The binder covered a patch on a helix-turn-helix domain-containing protein from Agathobaculum. A loop between helices ran through the middle of this surface, exposing its backbone and an arginine. To one side lay the target's N-terminus and a cluster of hydrophobic side chains, and to the other a more polar stretch bearing a lysine.

Target sequence: MQEGLGVRLRRLRISQGLKQSSVAKSVGVKNGTISAYENGIRTPSFVTLTKLAEVYGVSVDYLIGNEYKNETVFSHLHGWQREFVVEVANLLIHKYDR

The starting binder was an antibody Fv: VH: QVQLQQSGPGLVKPSGTLSLTCAVSGASISGFYVWSWVRQSPGRGLEWIGGIYGDGSANYSPSLKSRVTMSVDQPKNQFSLHLTSVTAADTAVYYCARFSDDVDYWGQGTLVTVSS VL: DIQLTQSPSSLSVSVGDRVTITCRASQATDSESAWYQQKPGKAPKLLLYADDKLYSGVPSRFSGSGSGTDFTLTISSLQPEDFATYYCQHVYDGLFFGGGTKVEIK

Computed backbone of the complex, before any changes:
């Protein structure tokens, strides 16, 4: 019954009545790139994943599934490490059209 | 460091099934990444076969999807490729890979020859 | 499906030459391009992603550019270790690769 990241991304977009072009502009990627994520062809970077979560109004944990809460990338970052990763992500988001 | 190590037979009989396995170290296959297979035939260049998530959901190249399946073994941290009804046209070097926006990892490649 | 046409299919060049490889998509994918280098017996190695960004450890003599359906890889001054085959990549309803450009020593 589990579904991949791409299926969740597509379902969220359709349920909110958004076009792929609108989402692409909001996260700073090209249209074909949103399609690639939704079809399970390529994985978004962590920065882009964070922006997708923000656009859809959900948590990153929701996008990657509850069963992925023990994903070592997130579970091993504490305190200043998390703040640093968020700061790097914000710099990358700004670079791409903000 | 993420590393991808391939295994599987390099010789397959026509009409048989090509089966390859990719062992992942340095990352969990249960994460949110898609794990891919690509092949390279002499003179044809590179061809994407498909990708699979750690939960077993997969997407396959339209040209191959009638003959291809992929699977994940989460306990072993491995994913596998199965291509049925092979012919000489399926002779190629097969690579497992993980593709993302800014970093790729590739297996070492396995030459699979389809011959009697 | 899209086709990626690389030009030229091969080059015979000398150390120090400027090399330009082009990749044309049969239709606009509106996605980002990447470039790979491959030496015999080895897996392809990422050189450029997101159209023009250098992958970690790739020398600055490599550069990329392009828009729409036309993309280029440029090597400003070819070095002995740059003799290899180069592939462009695009994303559409799959991952698509160009046919390759073999760069050989003259």
């Amino acid at each position: 019954m589990q579904e991949g990241l791409g299926v969740r991304l597509r379902r969220l977009r359709i349920s909110q009545g958004l076009k792929q072009s609108s989402v692409a502009k909001s996260v700073g990627v090209k249209n074909g790139t949103i399609s690639a994520y939704e079809n399970g062809i390529r994985t978004p970077s962590f920065v882009t994943l964070t922006k997708l979560a923000e656009v859809y109004g959900v948590s990153v944990d929701y996008l990657i599934g509850n069963e992925y809460k023990n994903e070592t990338v997130f579970s091993h970052l504490h305190g200043w490490q998390r703040e640093f990763v968020v700061e790097v992500a914000n710099l990358l988001i700004h670079k791409y059209d903000r | 460091q993420v590393q991808l190590q391939q295994s599987g037979p390099g010789l397959v009989k026509p009409s048989g099934t090509l089966s390859l396995t990719c062992a992942v170290s340095g990352a969990s296959i249960s994460g949110f990444y898609v794990w891919s297979w690509v092949r390279q035939s002499p003179g044809r260049g590179l061809e994407w076969i498909g990708g699979i998530y750690g939960d077993g959901s997969a997407n396959y190249s339209p040209s191959l999807k009638s003959r291809v399946t992929m699977s994940v073994d989460q306990p072993k941290n491995q994913f596998s490729l199965h291509l049925t009804s092979v012919t000489a046209a399926d002779t190629a070097v097969y690579y497992c890979a993980r593709f993302s926006d800014d970093v790729d990892y590739w297996g070492q490649g396995t030459l699979v020859t389809v011959s009697s | 499906d899209i086709q990626l046409t690389q030009s030229p299919s091969s080059l015979s060049v000398s150390v120090g030459d400027r090399v330009t490889i082009t990749c044309r998509a049969s239709q606009a994918t509106d996605s980002e391009s990447a470039w790979y280098q491959q030496k015999p017996g080895k897996a392809p190695k990422l050189l450029l992603y997101a159209d023009d960004k250098l992958y970690s450890g790739v020398p600055s003599r490599f550069s990329g550019s392009g828009s729409g359906t036309d993309f280029t890889l440029t090597i400003s001054s070819l070095q002995p270790e740059d003799f290899a085959t180069y592939y462009c990549q695009h994303v559409y309803d799959g991952l698509f690769f160009g046919g390759g450009t073999k760069v050989e020593i003259k």

Every structure here, and every gain, loss or tie, was estimated by computation rather than measured. Numbering runs sequentially along each chain, without an antibody numbering scheme. Binder residues are always marked heavy or light, and unmarked residues belong to the target.

At the outset, the heavy chain lay across the central loop, Gly40 to Ser45, and reached the N-terminal region, while the light chain mainly met the stretch from Lys30 to Arg42. Each mutation was made in the working design, meaning the best so far, and judged against it.

The first design carried heavy F99I in CDR-H3, where the phenylalanine only grazed Arg42 and Thr43. The modelled interface held level. Isoleucine grazed the same residues, and heavy Asp102 came to rest against Ser45. With so little direct contact, the aromatic ring probably had little to offer over a branched hydrophobic group.

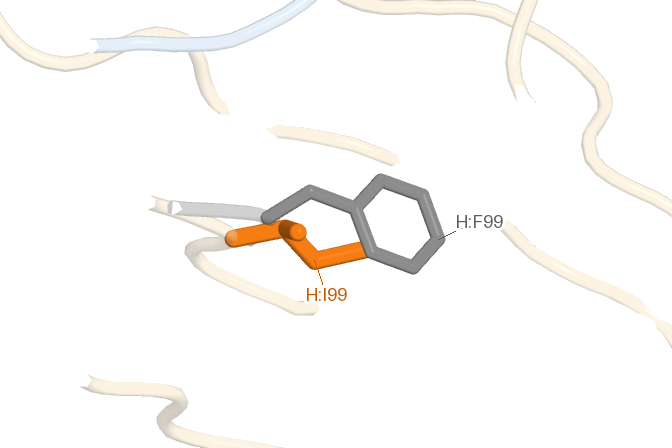
Heavy F99I, with the old side chain gray and the new one orange; target residues are blue in close-ups, but none is near enough to appear here. Dashes in these pictures mark polar contacts in a single prediction; the text counts only contacts that most of the models share.

Heavy Y53L replaced a CDR-H2 tyrosine that lay against Gly4, Leu5 and Gly40 and hydrogen-bonded to the backbone of Gly6. By the model, this design was less likely to bind. The leucine could not be placed reliably, so its contacts remained uncertain. Glycines leave backbone exposed, and a flat ring with a hydroxyl plausibly suited that surface better than leucine could.

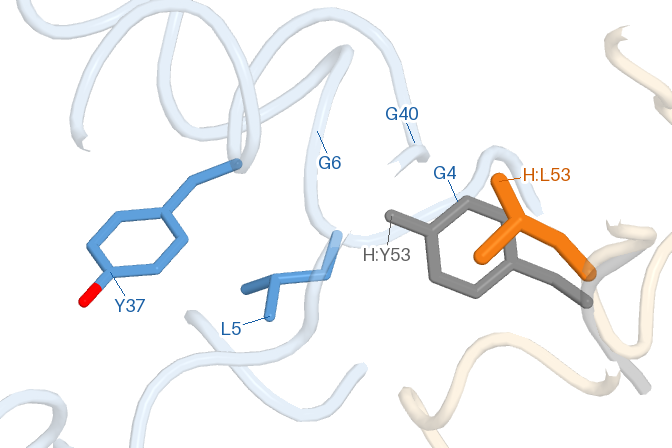
Heavy Y53L, shown with Gly4, Leu5, Gly6, Tyr37 and Gly40.

In CDR-H3, heavy D101M changed a well-connected residue. The aspartate formed a salt bridge with Arg42, hydrogen-bonded to Tyr37 and the Ser45 backbone, paired backbones with Thr43, and pressed against Tyr37 and Pro44. The modelled interface deteriorated. Methionine merely brushed this area, and light Val91 lost its contact with Arg42. An uncharged, greasy side chain was presumably a poor substitute for a carboxylate among so many hydrogen-bond donors.

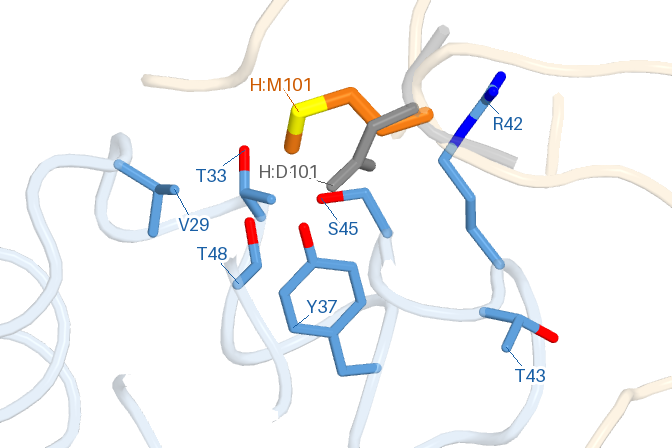
Heavy D101M among target residues including Tyr37, Arg42, Thr43 and Ser45.

Heavy G31R added a long, charged side chain in CDR-H1, where glycine had no lasting contact with the target. The design was about as likely to bind as before, by the model. Arginine touched and hydrogen-bonded to Gln2 and bonded to the Gly65 backbone, but it also approached Arg8. Repulsion between the positive charges may have cancelled the benefit.

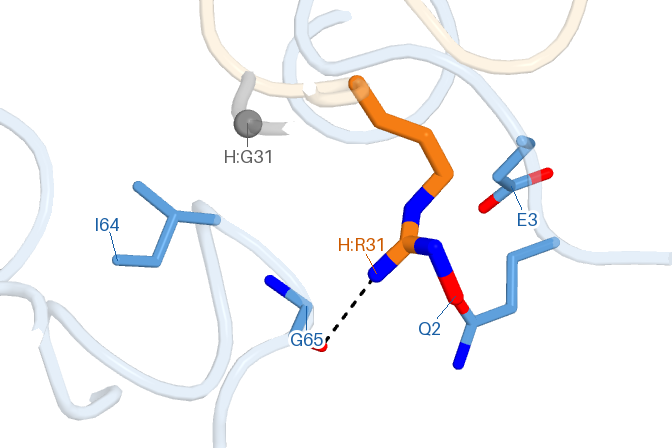
Heavy G31R with Gln2, Glu3, Ile64 and Gly65, the old binder overlaid on the new pose.

Heavy S100N lengthened a CDR-H3 serine that sat at the edge of contact with Arg42 and Thr43. This left the modelled interface about where it had been. The new residue made a backbone hydrogen bond with Arg42, while light Val91 stopped touching that arginine, so a gain may have been offset by a loss.

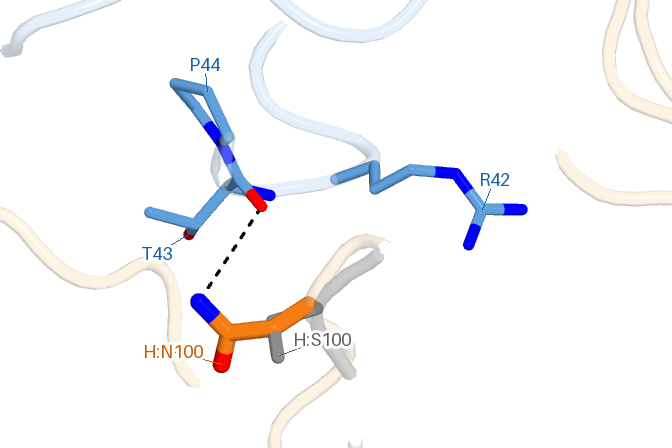
Heavy S100N beside Arg42, Thr43 and Pro44.

In CDR-L3, light V91T put a hydroxyl in place of a methyl group on a valine that rested against Ala36 and Arg42. The predicted chance of binding scarcely moved. Threonine kept Ala36 and exchanged Arg42 for Ile41, suggesting that a similar shape sufficed despite the added polarity.

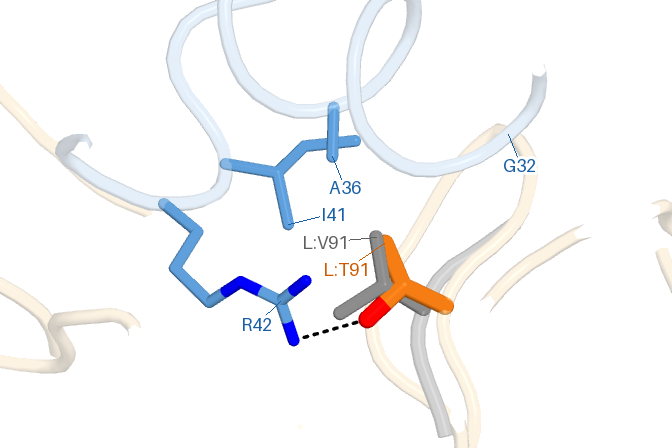
Light V91T with Gly32, Ala36, Ile41 and Arg42.

Heavy G31A gave just a methyl group to the CDR-H1 glycine, which still lacked a steady partner. The modelled interface neither improved nor deteriorated. Alanine found no partner either, so the methyl apparently fitted without contributing.

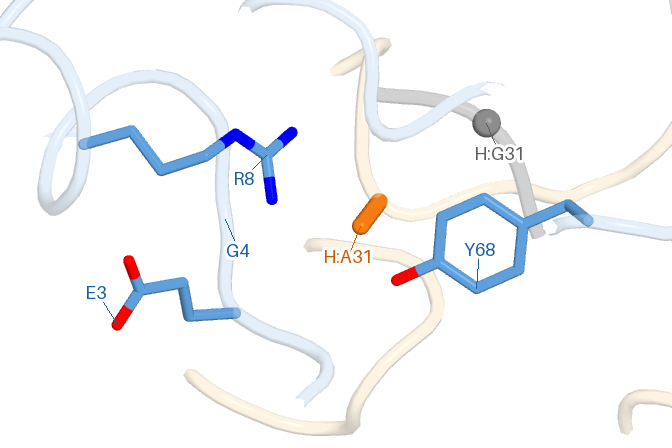
Heavy G31A near Glu3, Gly4, Arg8 and Tyr68, the old binder overlaid on the new pose.

Heavy Y33F removed the hydroxyl from a CDR-H1 tyrosine that leaned on Thr43. By the model, binding was no more or less likely. Phenylalanine leaned on Thr43 too, which implied that the ring supplied the contact.

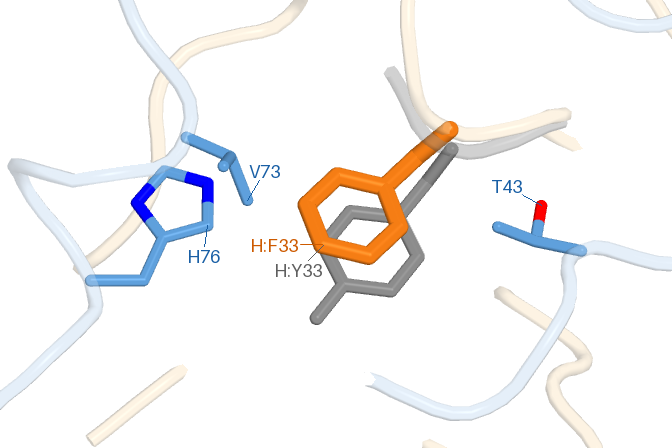
Heavy Y33F with Thr43, Val73 and His76.

Heavy S57L brought a larger, hydrophobic side chain to a CDR-H2 position where serine just reached Gly4. The modelled interface came out much the same. Leucine made only glancing contact with Val7, probably burying too little surface to matter.

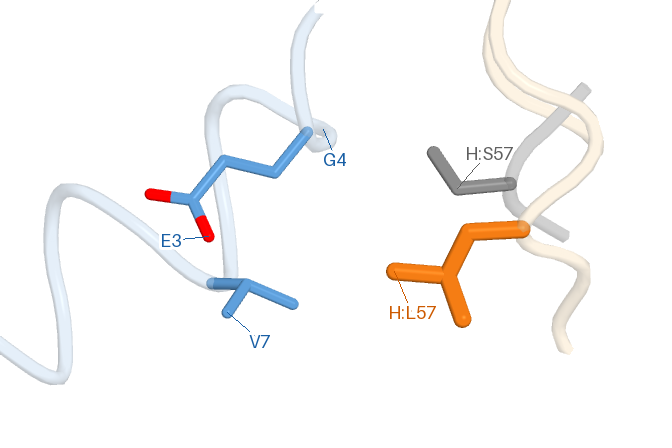
Heavy S57L alongside Glu3, Gly4 and Val7.

Light T29I swapped a CDR-L1 threonine, in faint contact with Gly32, for isoleucine. The modelled interface improved, and this became the working design. Isoleucine had no persistent contact with the target, so the contacts did not explain the gain. An indirect effect on the loop bearing light Asp30, which bonded to Asn31 and Gly32, was one untested possibility.

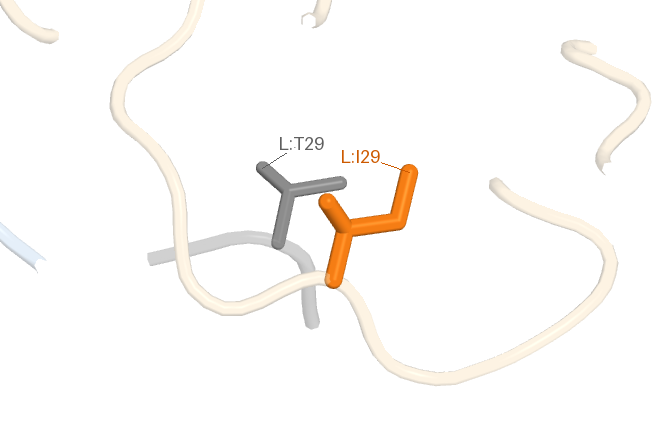
Light T29I, with no target residue close enough to be drawn.

On that background, heavy S100Q extended the CDR-H3 serine, which now lay against Thr43. The resulting design was more likely to bind, by the model, and the mutation was carried forward. Glutamine packed against Thr43 and Ser45 and hydrogen-bonded to the Pro44 backbone. Elsewhere, heavy Gly31 paired backbones with Leu5, and heavy Tyr53 settled onto Gly6. Being a methylene longer than asparagine, glutamine probably reached a backbone partner that the shorter residues missed.

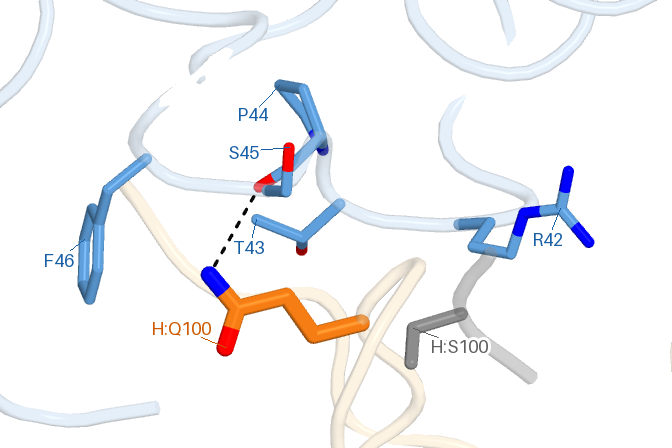
Heavy S100Q along the target segment from Arg42 to Phe46.

Heavy F32Y added a hydroxyl to a CDR-H1 ring nestled among Leu5, Thr43, Phe46, Leu49 and Ile64. There was no clear change in the modelled interface, and phenylalanine stayed. Tyrosine kept these neighbours except Phe46; heavy Gln100 gained packing against Pro44, and heavy Tyr53 lost it against Gly6. The largely hydrophobic pocket seemed to accommodate the hydroxyl in this setting without rewarding it.

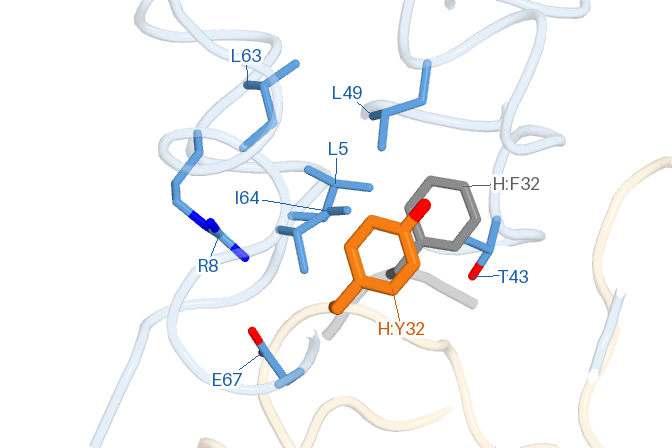
Heavy F32Y among target residues including Leu5, Thr43, Leu49 and Ile64.

Heavy G31S altered the neighbouring glycine, whose backbone was by now hydrogen-bonded to that of Leu5. With it the modelled interface improved, giving a new working design. Serine preserved the Leu5 bond and added a backbone hydrogen bond with Arg8 and a hydrogen bond to Glu67. Heavy Phe32 gained a backbone hydrogen bond with Thr43, though heavy Tyr53 lost its packing on Gly6. A small, neutral hydroxyl plausibly offered the bonding that alanine lacked without arginine's charge, although those had been tried on an earlier background.

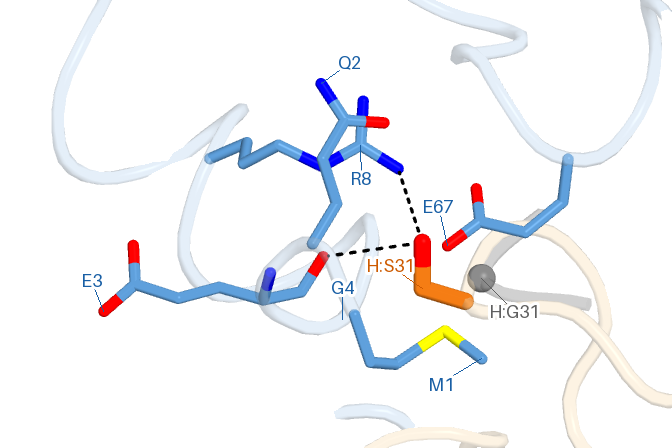
Heavy G31S with Arg8, Glu67 and the target's N-terminal residues, Met1 to Gly4.

Heavy F32Y was then tried beside the new serine. The phenylalanine occupied the same pocket and now also had its backbone bond with Thr43. This time the design was less likely to bind, by the model. Tyrosine lacked both that bond and the Phe46 contact, heavy Ser31 lost its backbone bonds with Leu5 and Arg8, and heavy Asp55 shifted from Met1 to Gln2. The hydroxyl may have displaced a loop that now had more to lose, which would explain why the same mutation had been harmless earlier.

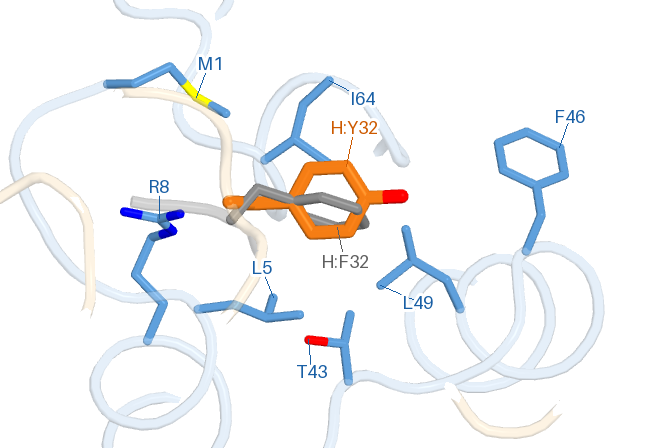
Heavy F32Y with target residues including Leu5, Arg8, Thr43, Phe46, Leu49 and Ile64.

Heavy Q100N shortened the glutamine that lay on Thr43 and Ser45 and bonded to the Pro44 backbone. The modelled interface deteriorated sharply. Asparagine made only a backbone hydrogen bond with Arg42, as it had before. In CDR-H1, heavy Ser31 lost its backbone bonds with Leu5 and Arg8, and heavy Phe32 its bond with Thr43. Asparagine had been a match for serine, but it apparently lacked the reach by which glutamine helped seat both heavy-chain loops.

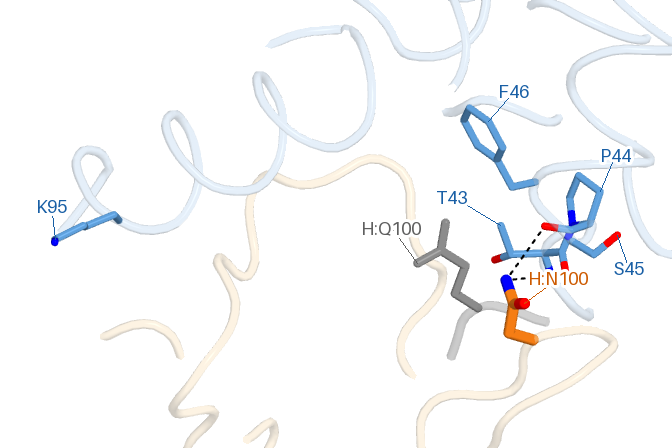
Heavy Q100N with Thr43, Pro44, Ser45, Phe46 and Lys95.

Heavy Y53I put a branched side chain in place of the tyrosine that covered Gly4, Leu5 and Gly40 and bonded to the Gly6 backbone. By the model, the design was far less likely to bind. Isoleucine only skimmed Gly4, and the same backbone bonds of heavy Ser31 and heavy Phe32 disappeared. Together with the leucine result, this suggested that hydrophobicity alone was insufficient here, though neither variant separated the value of the ring from that of the hydroxyl.

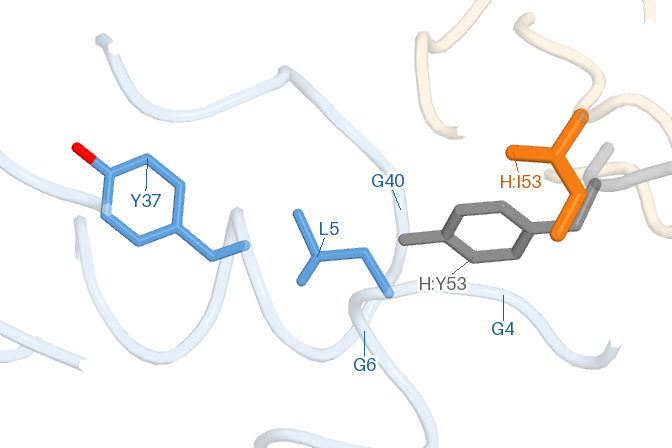
Heavy Y53I facing Gly4, Leu5, Gly6, Tyr37 and Gly40.

Heavy I29L exchanged a CDR-H1 isoleucine, marginally in touch with Met1, for its isomer. The modelled interface was essentially unchanged, and isoleucine was retained. Leucine had the same fleeting contact, so the branching pattern probably mattered little this far from the target.

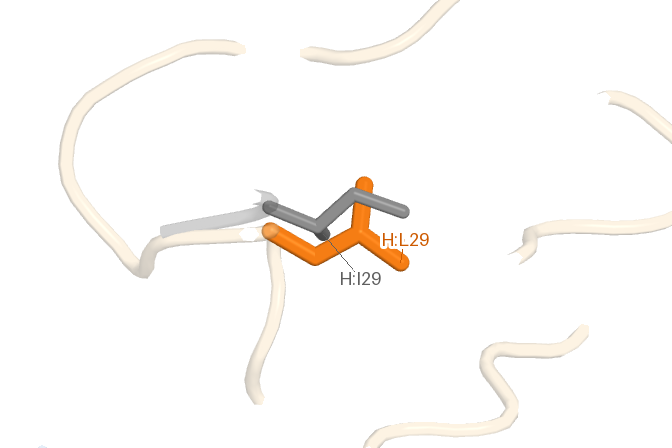
Heavy I29L, with no target residue within drawing range.

Heavy Y33F was revisited with the tyrosine now resting on Tyr68 as well as Thr43. The model found this design about equally likely to bind, and the tyrosine remained. Phenylalanine kept Thr43 but not Tyr68, suggesting that both the hydroxyl and the extra contact were dispensable.

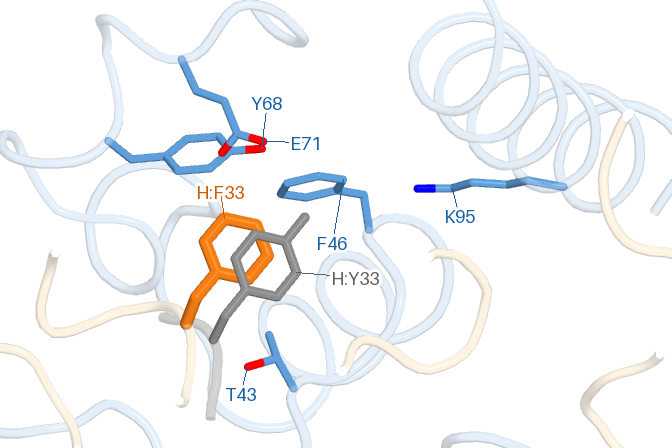
Heavy Y33F with Thr43, Phe46, Tyr68, Glu71 and Lys95.

The best design overall combined light T29I, heavy S100Q and heavy G31S. By the model, it was far more likely to bind than the starting Fv, and its interface was predicted with confidence.

Final sequence: VH: QVQLQQSGPGLVKPSGTLSLTCAVSGASISSFYVWSWVRQSPGRGLEWIGGIYGDGSANYSPSLKSRVTMSVDQPKNQFSLHLTSVTAADTAVYYCARFQDDVDYWGQGTLVTVSS VL: DIQLTQSPSSLSVSVGDRVTITCRASQAIDSESAWYQQKPGKAPKLLLYADDKLYSGVPSRFSGSGSGTDFTLTISSLQPEDFATYYCQHVYDGLFFGGGTKVEIK

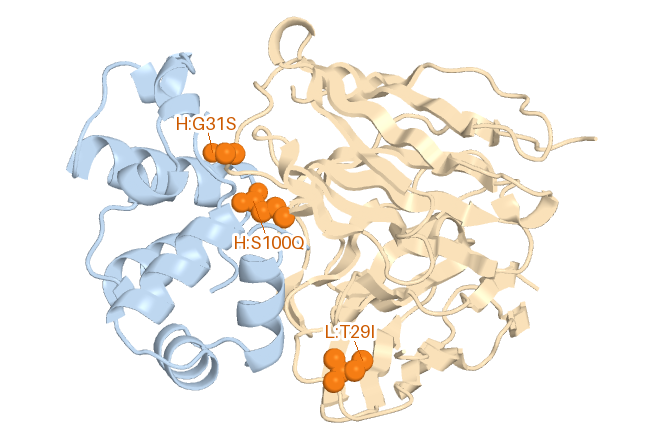
The whole final complex, with the target pale blue, the binder pale orange and side chains that differ from the start as orange spheres.

Taken together, the predictions favored a binder that met the target's central loop with well-placed polar groups. That meant a carboxylate at heavy 101 for Arg42, Tyr37 and the Ser45 backbone, and at heavy 100 an amide long enough to reach the Pro44 backbone. Toward the N-terminus, they favored tyrosine at heavy 53 over the glycine-rich surface, phenylalanine at heavy 32 in the pocket lined by Leu5, Phe46, Leu49 and Ile64, and a small hydroxyl-bearing residue at heavy 31 near Arg8 and Glu67. Isoleucine was preferred to threonine at light 29, for reasons the contacts left open. The salt bridge from light Asp51 to Lys30 and the bonds from light Asp30 to Asn31 appeared in both the starting and final models but were never tested.

Heavy 29, 33, 57 and 99 and light 91 tolerated the substitutions tried, and arginine at heavy 31 brought no net gain. The changes to avoid, according to the predictions, were aliphatic residues at heavy 53, methionine in place of the charge at heavy 101, a shortened amide at heavy 100, and a hydroxyl on the heavy 32 ring once serine stood beside it.